# Designing a nanobody against a DUF523 protein

A helix-borne phenylalanine, with charged residues nearby, marks this site on the DUF523 domain-containing protein from Tissierellia bacterium.

Target sequence: MKLLISACLLGTPCRYNAEALKKINLYDFELYPLCPEILGGFPTPRPPSERQDKKVVNIRGEDVSEGFYLGAHAALDFMRKENIQMALLKENSPSCGVRSIYDGSFTGRKIKGRGIFTELLLENGYRVYSENQIEILKEELDEKKKKENQSGP

Starting nanobody: QVQLVESGGGLVQAGGSLRLSCAASGRTEYIAAMGWFRQAPGKEREFVAAINLSDGSTYYADSVKGRFTISRDNAKNTVYLQMNSLKPEDTAVYYCAAGLVAAGGGYSELFFPYWGQGTQVTVSS

Predicted complex (target, then binder):
Amino acid sequence: MKLLISACLLGTPCRYNAEALKKINLYDFELYPLCPEILGGFPTPRPPSERQDKKVVNIRGEDVSEGFYLGAHAALDFMRKENIQMALLKENSPSCGVRSIYDGSFTGRKIKGRGIFTELLLENGYRVYSENQIEILKEELDEKKKKENQSGP
Amino acid sequence: QVQLVESGGGLVQAGGSLRLSCAASGRTEYIAAMGWFRQAPGKEREFVAAINLSDGSTYYADSVKGRFTISRDNAKNTVYLQMNSLKPEDTAVYYCAAGLVAAGGGYSELFFPYWGQGTQVTVSS
């Protein structure tokens, strides 16, 4: 089962539910780690960014929306070409947030909302989960394993 | 789709040298890192070396530092592993791997969606 994953979920620490990731063996997936912001031309490291409605602004006050939309479309194009139908994305990210994002004030305040890439994927019929929805993703993996074992060679 | 083809494996005496090559083809425009892993009989596959294709930064497992060197060609479609001062413990199948992101270290198999078929390296005592 192919799974696009936010690269930071595999890397150095971010504030995510690490206990939830223990509930699933990522080695059971054909993983495609990706960063939409890098595809949009942003460096690593880069100033923090937060979404403001249809715009994305970084902590320096610069409008960085174009790079976010370019990166999201490049990532979607990659998923189409590789026939990837699912993504596990980092919650609260301006690109990747699934149920919540920071509110654009750079004060740590969260609101209900989606990242730019998540929104694009959902509009195009892709299945999207965050690290907070691992139980659902595990159920899909377990169901696929049962079907493969029952089908045989 | 990305295809990776390794070459350069073989039998060599302890203390000798080998140079492995890995050629990438297909949709390579998204590849940000390439590296080498190895798997000895009865062991888990382990990280050997990786290179960031954008800035050329290199990363090595402690067991090979100072003996192995990863490099790339100008077109960034081929990477090499120069293996010097080879030991019997280096005997393994060596796999080329390619990934869509470069890490700052701490590479694991999870970072690499694309893998070659492997090339056998045997170091006799």

The nanobody meets that residue, target Phe78, with its CDR1 and CDR3 loops. Numbering is sequential along each chain and follows no antibody scheme. Every structure and binding outcome here is computed rather than measured. Each trial mutates the template, the best binder so far.

1. Q: Binder Ala32, in CDR1, has no steady contact with the target. What does Ala32Leu do? A: Predicted binding is greatly reduced, and the model cannot place the nanobody reliably. The larger side chain may be hard to accommodate among the present loop residues.

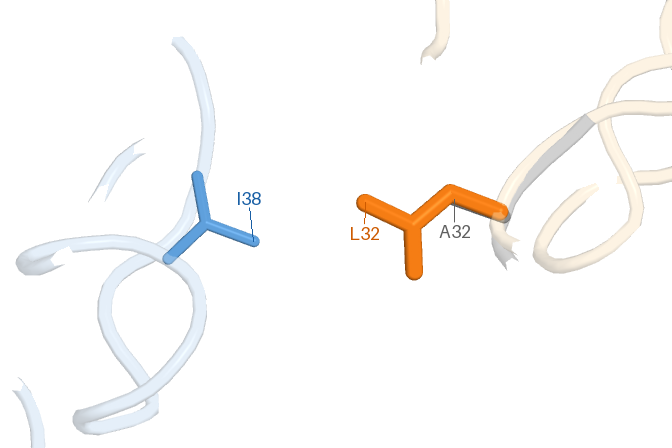
Ala32Leu is overlaid on the template's pose near target Ile38, with the old side chain gray, the new one orange and the target blue. Throughout, dashed lines are the polar contacts of just the one model drawn; the text goes by what most predictions agree on, which may be fewer bonds.

2. Q: Neighboring binder Ala33 also lacks a steady partner. How does Ala33Val fare? A: The predicted effect is positive, and Val33 enters the template. It makes no steady contact either, and binder Val101 loses its contact with target Pro33. The contacts do not explain the gain, though a branched side chain might steady the loops.

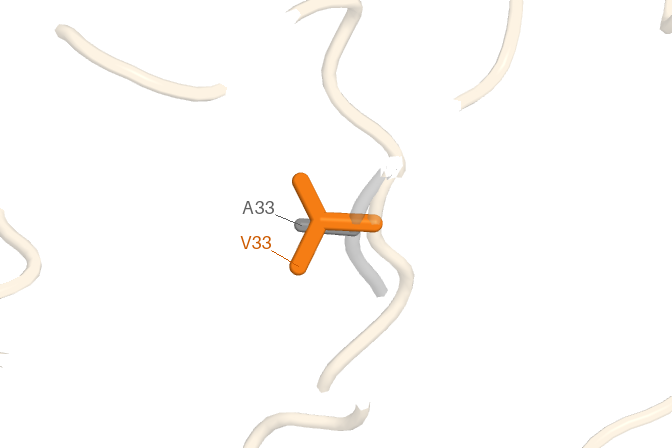
Ala33Val is shown with no target residue close enough to draw.

3. Q: Binder Arg27 forms a salt bridge with target Glu82 and a hydrogen bond to the backbone of target Lys81. Binder Tyr30 hydrogen-bonds to target Asp77 and rests against Phe78, while binder Leu110, in CDR3, sits among target Leu10, Leu26, Tyr27 and Leu31. What follows from Arg27Val + Tyr30Ile + Leu110Trp? A: The variant is far less likely to bind, by the model, and has no dependable pose. Lost polar bonds or the bulk of tryptophan could be responsible.

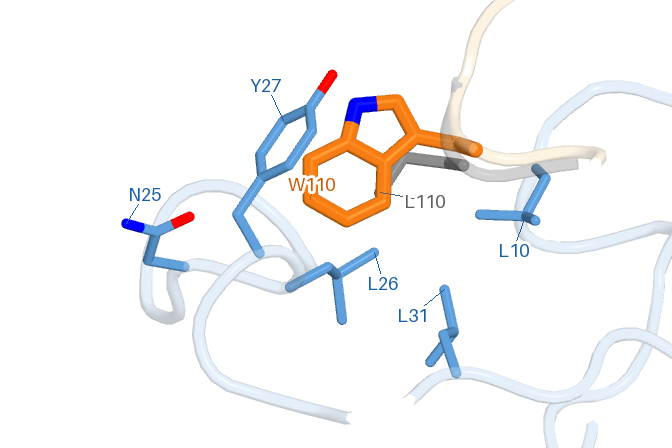
Leu110Trp is overlaid on the template's pose among target Leu10, Leu26, Tyr27 and Leu31.

4. Q: Binder Leu100, in CDR3, lies against target Tyr32, Leu34 and Phe78. What about Tyr30Gln + Leu100Trp + Leu110His, which also replaces partners of target Asp77 and Leu10? A: This is expected to hurt badly, and no convincing complex emerges. Three packing residues change shape together, so none can be singled out.

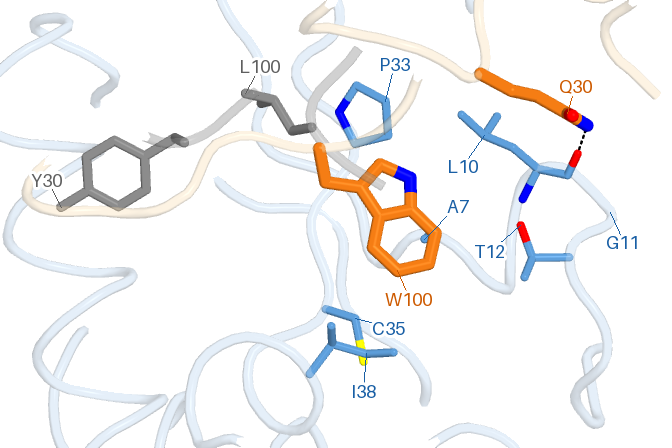
Leu100Trp + Tyr30Gln is shown with target Ala7, Leu10, Pro33, Cys35 and Ile38.

5. Q: In the binder's CDR3, Glu109 grazes target Tyr27, Leu110 occupies the patch around target Leu10, and Pro113 leans on target Tyr32. How does Glu109Asp + Leu110Ile + Pro113Arg compare? A: The predicted effect is strongly negative, leaving the binding geometry uncertain. Trading rigid proline for long, charged arginine is the sharpest chemical change, but the subtler two may also matter.

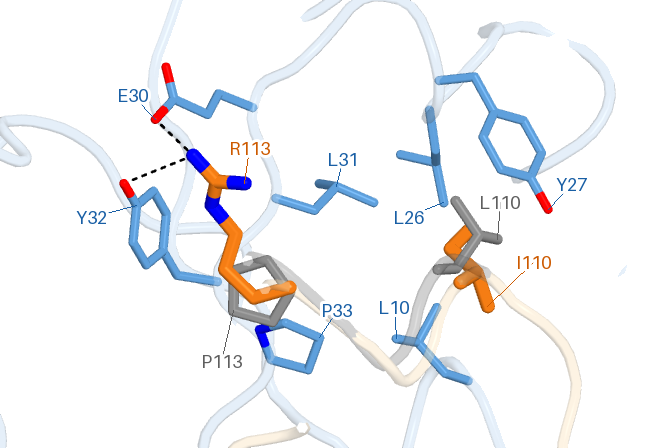
Leu110Ile + Pro113Arg is shown with target Leu10, Leu26, Tyr27, Leu31 and Tyr32.

6. Q: Binder Tyr114, in CDR3, also contacts target Tyr32. What happens with Tyr114Leu? A: Predicted binding is sharply reduced, with no trustworthy arrangement of the chains. Leucine is hydrophobic but has neither a flat ring nor a hydroxyl, and this position may need either or both.

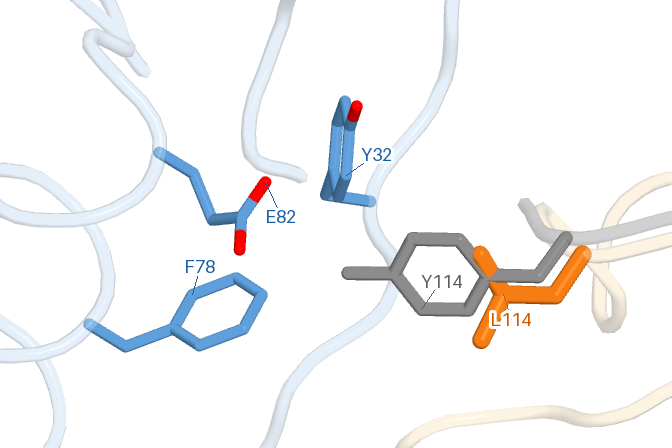
Tyr114Leu is shown with target Tyr32, Phe78 and Glu82.

7. Q: Binder Tyr30 and Leu100 share target Phe78, while binder Leu100 and Pro113 share target Tyr32. What does Tyr30Met + Leu100Tyr + Pro113Arg do? A: By the model, binding becomes much less likely, and no clear pose remains. The mutations may disturb packing around both target rings at once.

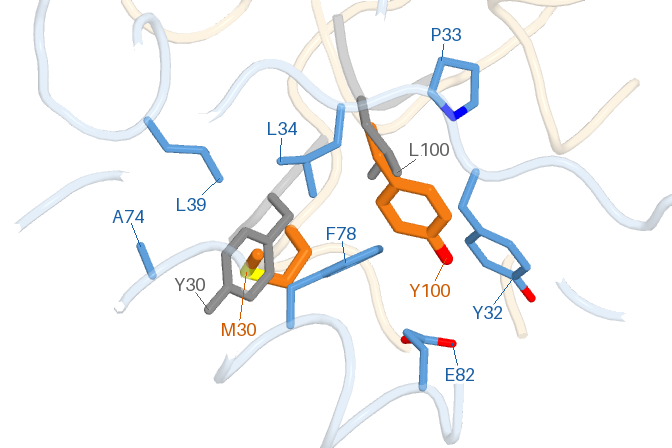
Leu100Tyr + Tyr30Met is shown with target Tyr32, Leu34, Leu39, Ala74 and Phe78.

8. Q: Binder Tyr30 offers a hydrogen bond to target Asp77 and a packing surface to target Phe78. What is the effect of Tyr30Asn alone? A: It is expected to hurt greatly, and the nanobody finds no reliable position. Asparagine can form hydrogen bonds, but is probably too short to serve both partners.

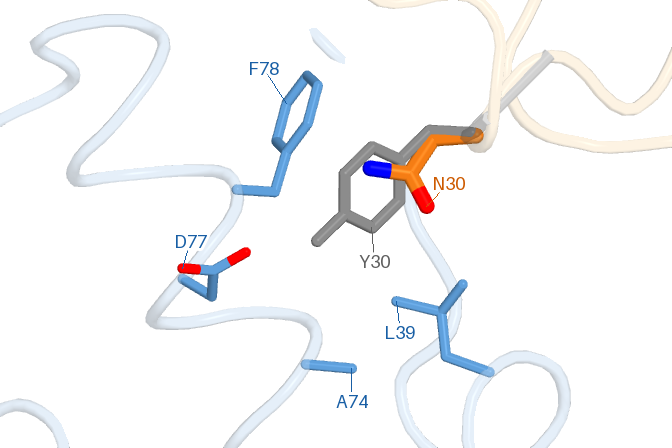
Tyr30Asn is overlaid on the template's pose near target Leu39, Ala74, Asp77 and Phe78.

9. Q: And Tyr30Asp, at the same spot beside target Asp77 and Phe78? A: Again the predicted effect is strongly negative, without a credible complex. Aspartate may repel target Asp77, but neutral asparagine also fares badly, so losing tyrosine's ring and reach is the likelier shared cause.

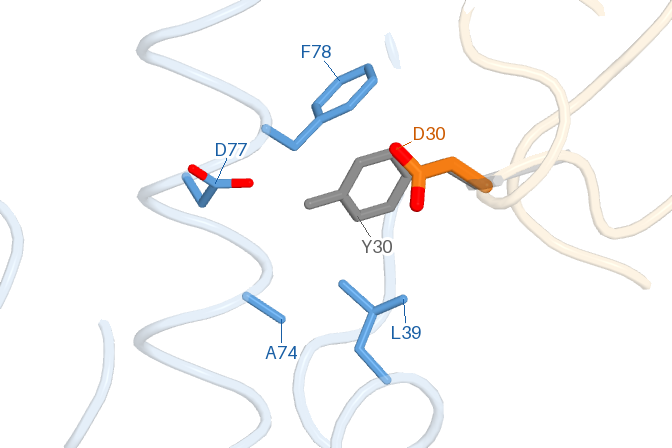
Tyr30Asp is overlaid on the template's pose near target Leu39, Ala74, Asp77 and Phe78.

10. Q: Binder Arg27, in CDR1, engages target Lys81 and Glu82. What comes of reversing its charge with Arg27Asp? A: Predicted binding is greatly reduced, and the pose becomes uncertain. Aspartate probably repels target Glu82, and its side chain cannot donate arginine's hydrogen bond to the target backbone.

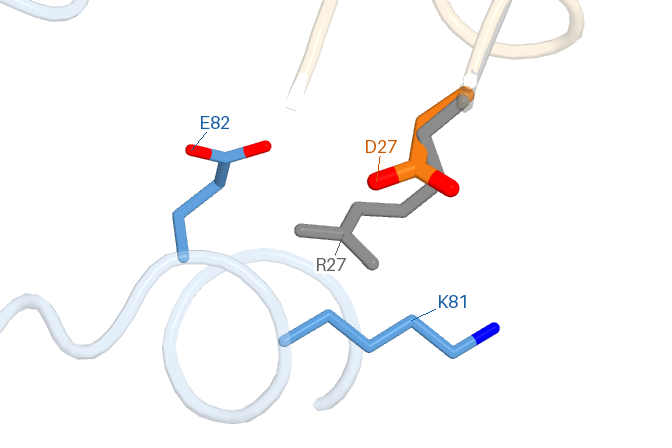
Arg27Asp is overlaid on the template's pose beside target Lys81 and Glu82.

11. Q: Binder Glu29, in CDR1, brushes target Lys81, and binder Leu110 and Phe111 both touch target Leu10. How does Glu29Pro + Leu110Trp + Phe111Lys fare? A: The model finds it far less likely to bind and gives no firm placement. Bulk and charge may suit the hydrophobic patch poorly, or proline may distort CDR1.

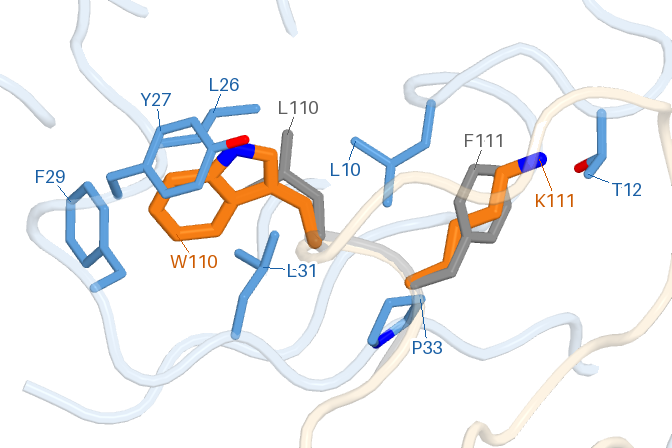
Leu110Trp + Phe111Lys is overlaid on the template's pose near target Leu10, Leu26, Tyr27 and Leu31.

12. Q: Binder Pro113 rests on target Tyr32. What does Pro113Leu do by itself? A: The predicted effect is strongly negative, and no dependable interface forms. Both variants with arginine here also fare badly, which suggests that proline's compact ring or backbone constraint matters.

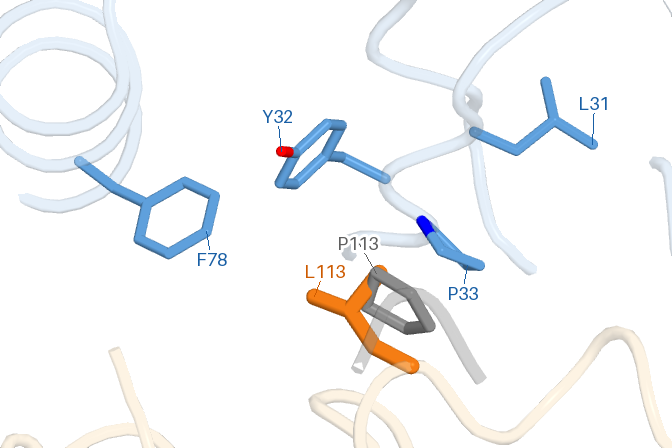
Pro113Leu is shown with target Leu31, Tyr32, Pro33 and Phe78.

13. Q: Binder Ala32 and Ala102, the latter in CDR3, have no steady partners, while binder Phe111 touches target Leu10. What follows from Ala32Leu + Ala102Pro + Phe111Leu? A: Predicted binding is improved, and all three mutations join the template. Pro102 settles against target Ile38, Leu32 grazes it, and Leu111 keeps the contact with target Leu10. Binder Leu100 and Leu110 lose target Tyr32 and Leu26, respectively. New hydrophobic contact at Ile38 may explain the gain, though no mutation is isolated. Since Ala32Leu is unfavorable alone in trial 1, its effect seems to depend on its surroundings.

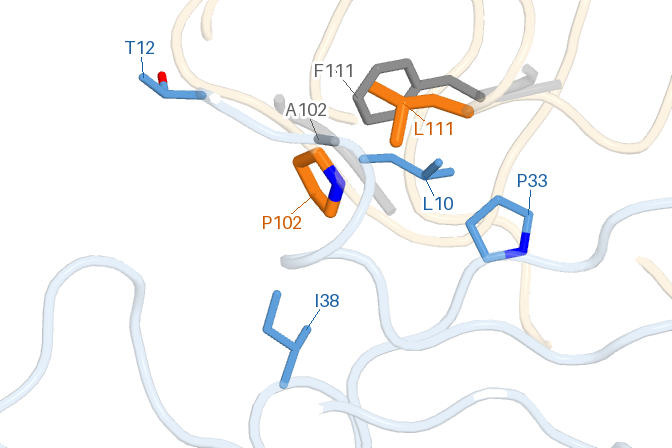
Phe111Leu + Ala102Pro is shown with target Leu10, Thr12, Pro33 and Ile38.

14. Q: Target Lys81 now contacts binder Arg27 and forms a salt bridge with binder Glu29, while binder Leu110 touches target Leu10 and Tyr27. What about Arg27Leu + Glu29Tyr + Leu110Lys? A: The combination is expected to hurt severely, and the model settles on no pose. It removes charges from a polar region and adds one to a hydrophobic patch, plausibly mismatching both.

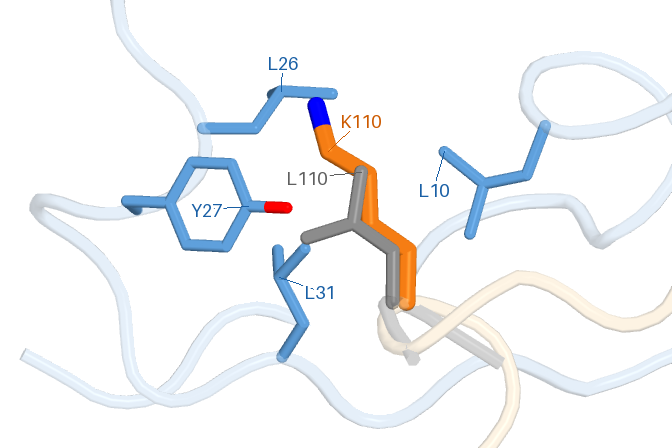
Leu110Lys is overlaid on the template's pose among target Leu10, Leu26, Tyr27 and Leu31.

15. Q: Binder Glu109 only skims target Tyr27. What does Glu109Val do? A: Predicted binding is essentially unchanged, so the template keeps glutamate. Valine does lie against the tyrosine, but the added contact apparently brings little net benefit.

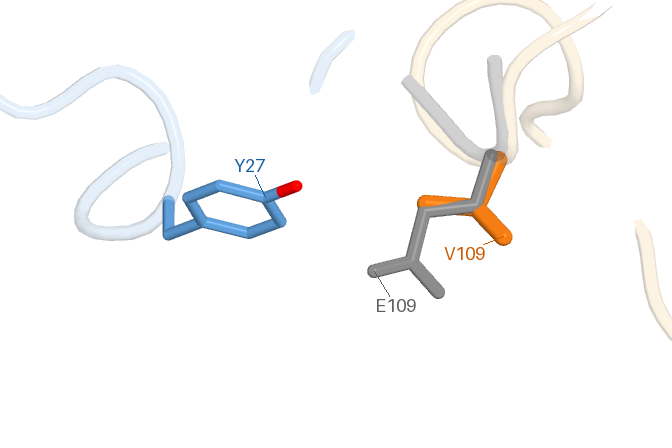
Glu109Val is shown beside target Tyr27.

16. Q: Binder Tyr30 meets target Asp77 and Phe78, binder Leu100 meets target Leu34 and Phe78, and binder Val101 meets target Ala7 and Leu34. How does Tyr30His + Leu100Ile + Val101Ile compare? A: It is much less likely to bind, by the model, and cannot be positioned with confidence. Each replacement resembles the original, so exact shape may matter in at least one of these places.

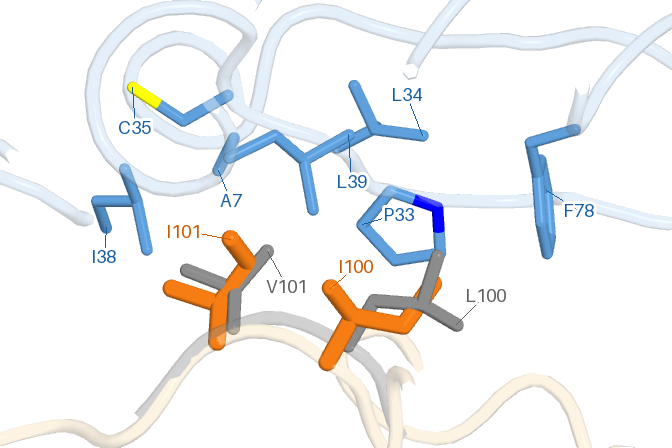
Val101Ile + Leu100Ile is shown with target Ala7, Pro33, Leu34, Ile38 and Phe78.

17. Q: Binder Ser54, in CDR2, and Gly105 and Ser108, in CDR3, make no steady target contact. What happens with Ser54Arg + Gly105Pro + Ser108Thr? A: The set is expected to help and is carried into the template. Arg54 hydrogen-bonds to the backbone of target Ile38, and binder Tyr30 gains packing against target Asp77. Pro105 and Thr108 remain without steady partners. Arginine's reach and a stiffer CDR3 are both possible causes.

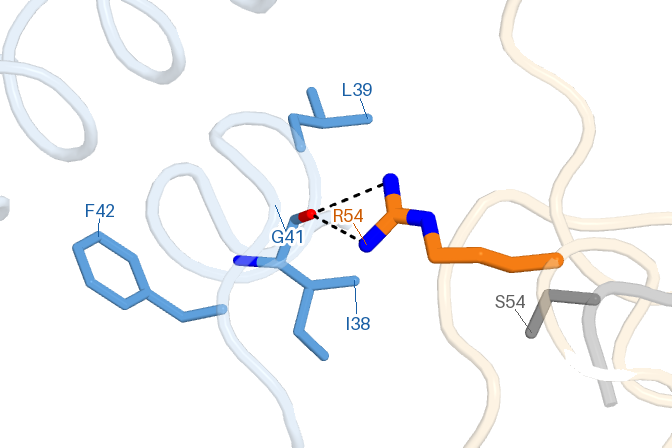
Ser54Arg is shown with target Ile38, Leu39, Gly41 and Phe42.

18. Q: Binder Leu100 lies against target Leu34 and Phe78. What does Leu100Gln do? A: The predicted effect is negative, and leucine stays. Glutamine touches the same partners, but binder Tyr30 loses packing against target Ala74 and Asp77. A polar amide probably suits this hydrophobic spot less well.

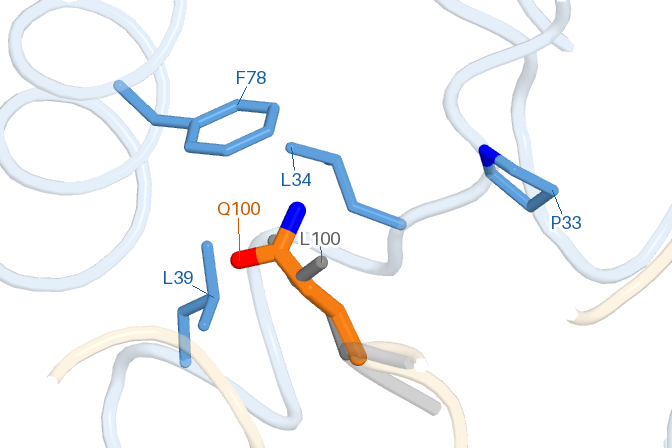
Leu100Gln is shown with target Pro33, Leu34, Leu39 and Phe78.

The best design comes from trial 17 and carries Ala32Leu + Ala33Val + Ser54Arg + Ala102Pro + Gly105Pro + Ser108Thr + Phe111Leu. Its predicted binding is greatly improved over the start, and its interface is modelled with confidence.

Final sequence: QVQLVESGGGLVQAGGSLRLSCAASGRTEYILVMGWFRQAPGKEREFVAAINLRDGSTYYADSVKGRFTISRDNAKNTVYLQMNSLKPEDTAVYYCAAGLVPAGPGYTELLFPYWGQGTQVTVSS

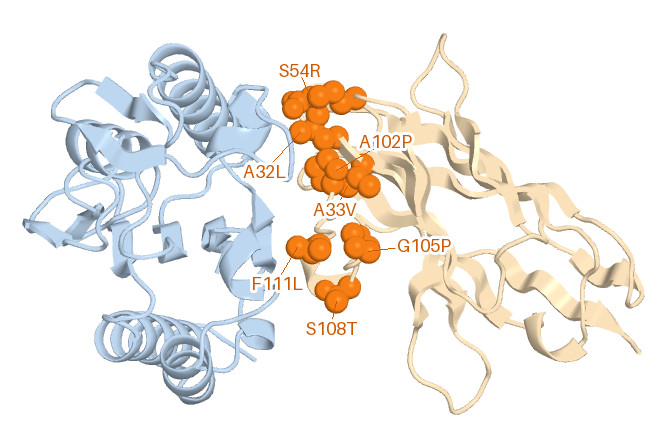
The final complex shows the target in pale blue and the binder in pale orange, with side chains that differ from the start as orange spheres.

The predictions favor a closely fitted hydrophobic center with polar bonds around it. On the binder, that means Tyr30 against target Asp77 and Phe78, aliphatic Leu100 and Val101 at target Leu34, and the rings of Pro113 and Tyr114 on target Tyr32, with Tyr114 also hydrogen-bonding to target Glu82. Binder Leu110 and Leu111 cover target Leu10, while binder Arg27 and Glu29 meet target Lys81, the first packing there despite its like charge and the second forming a salt bridge. Single mutations support the choices at binder positions 27, 30, 100, 113 and 114; the others change only in groups.

The predicted gains come from trials that mostly alter positions with no steady contact: binder Val33 alone, and the sets that bring binder Pro102 and Arg54 to target Ile38. The predictions disfavor aspartate at binder position 27, short polar residues at 30, glutamine at 100, and leucine in place of the rings at 113 or 114. Less certainly, they also argue against bulk or charge at 110.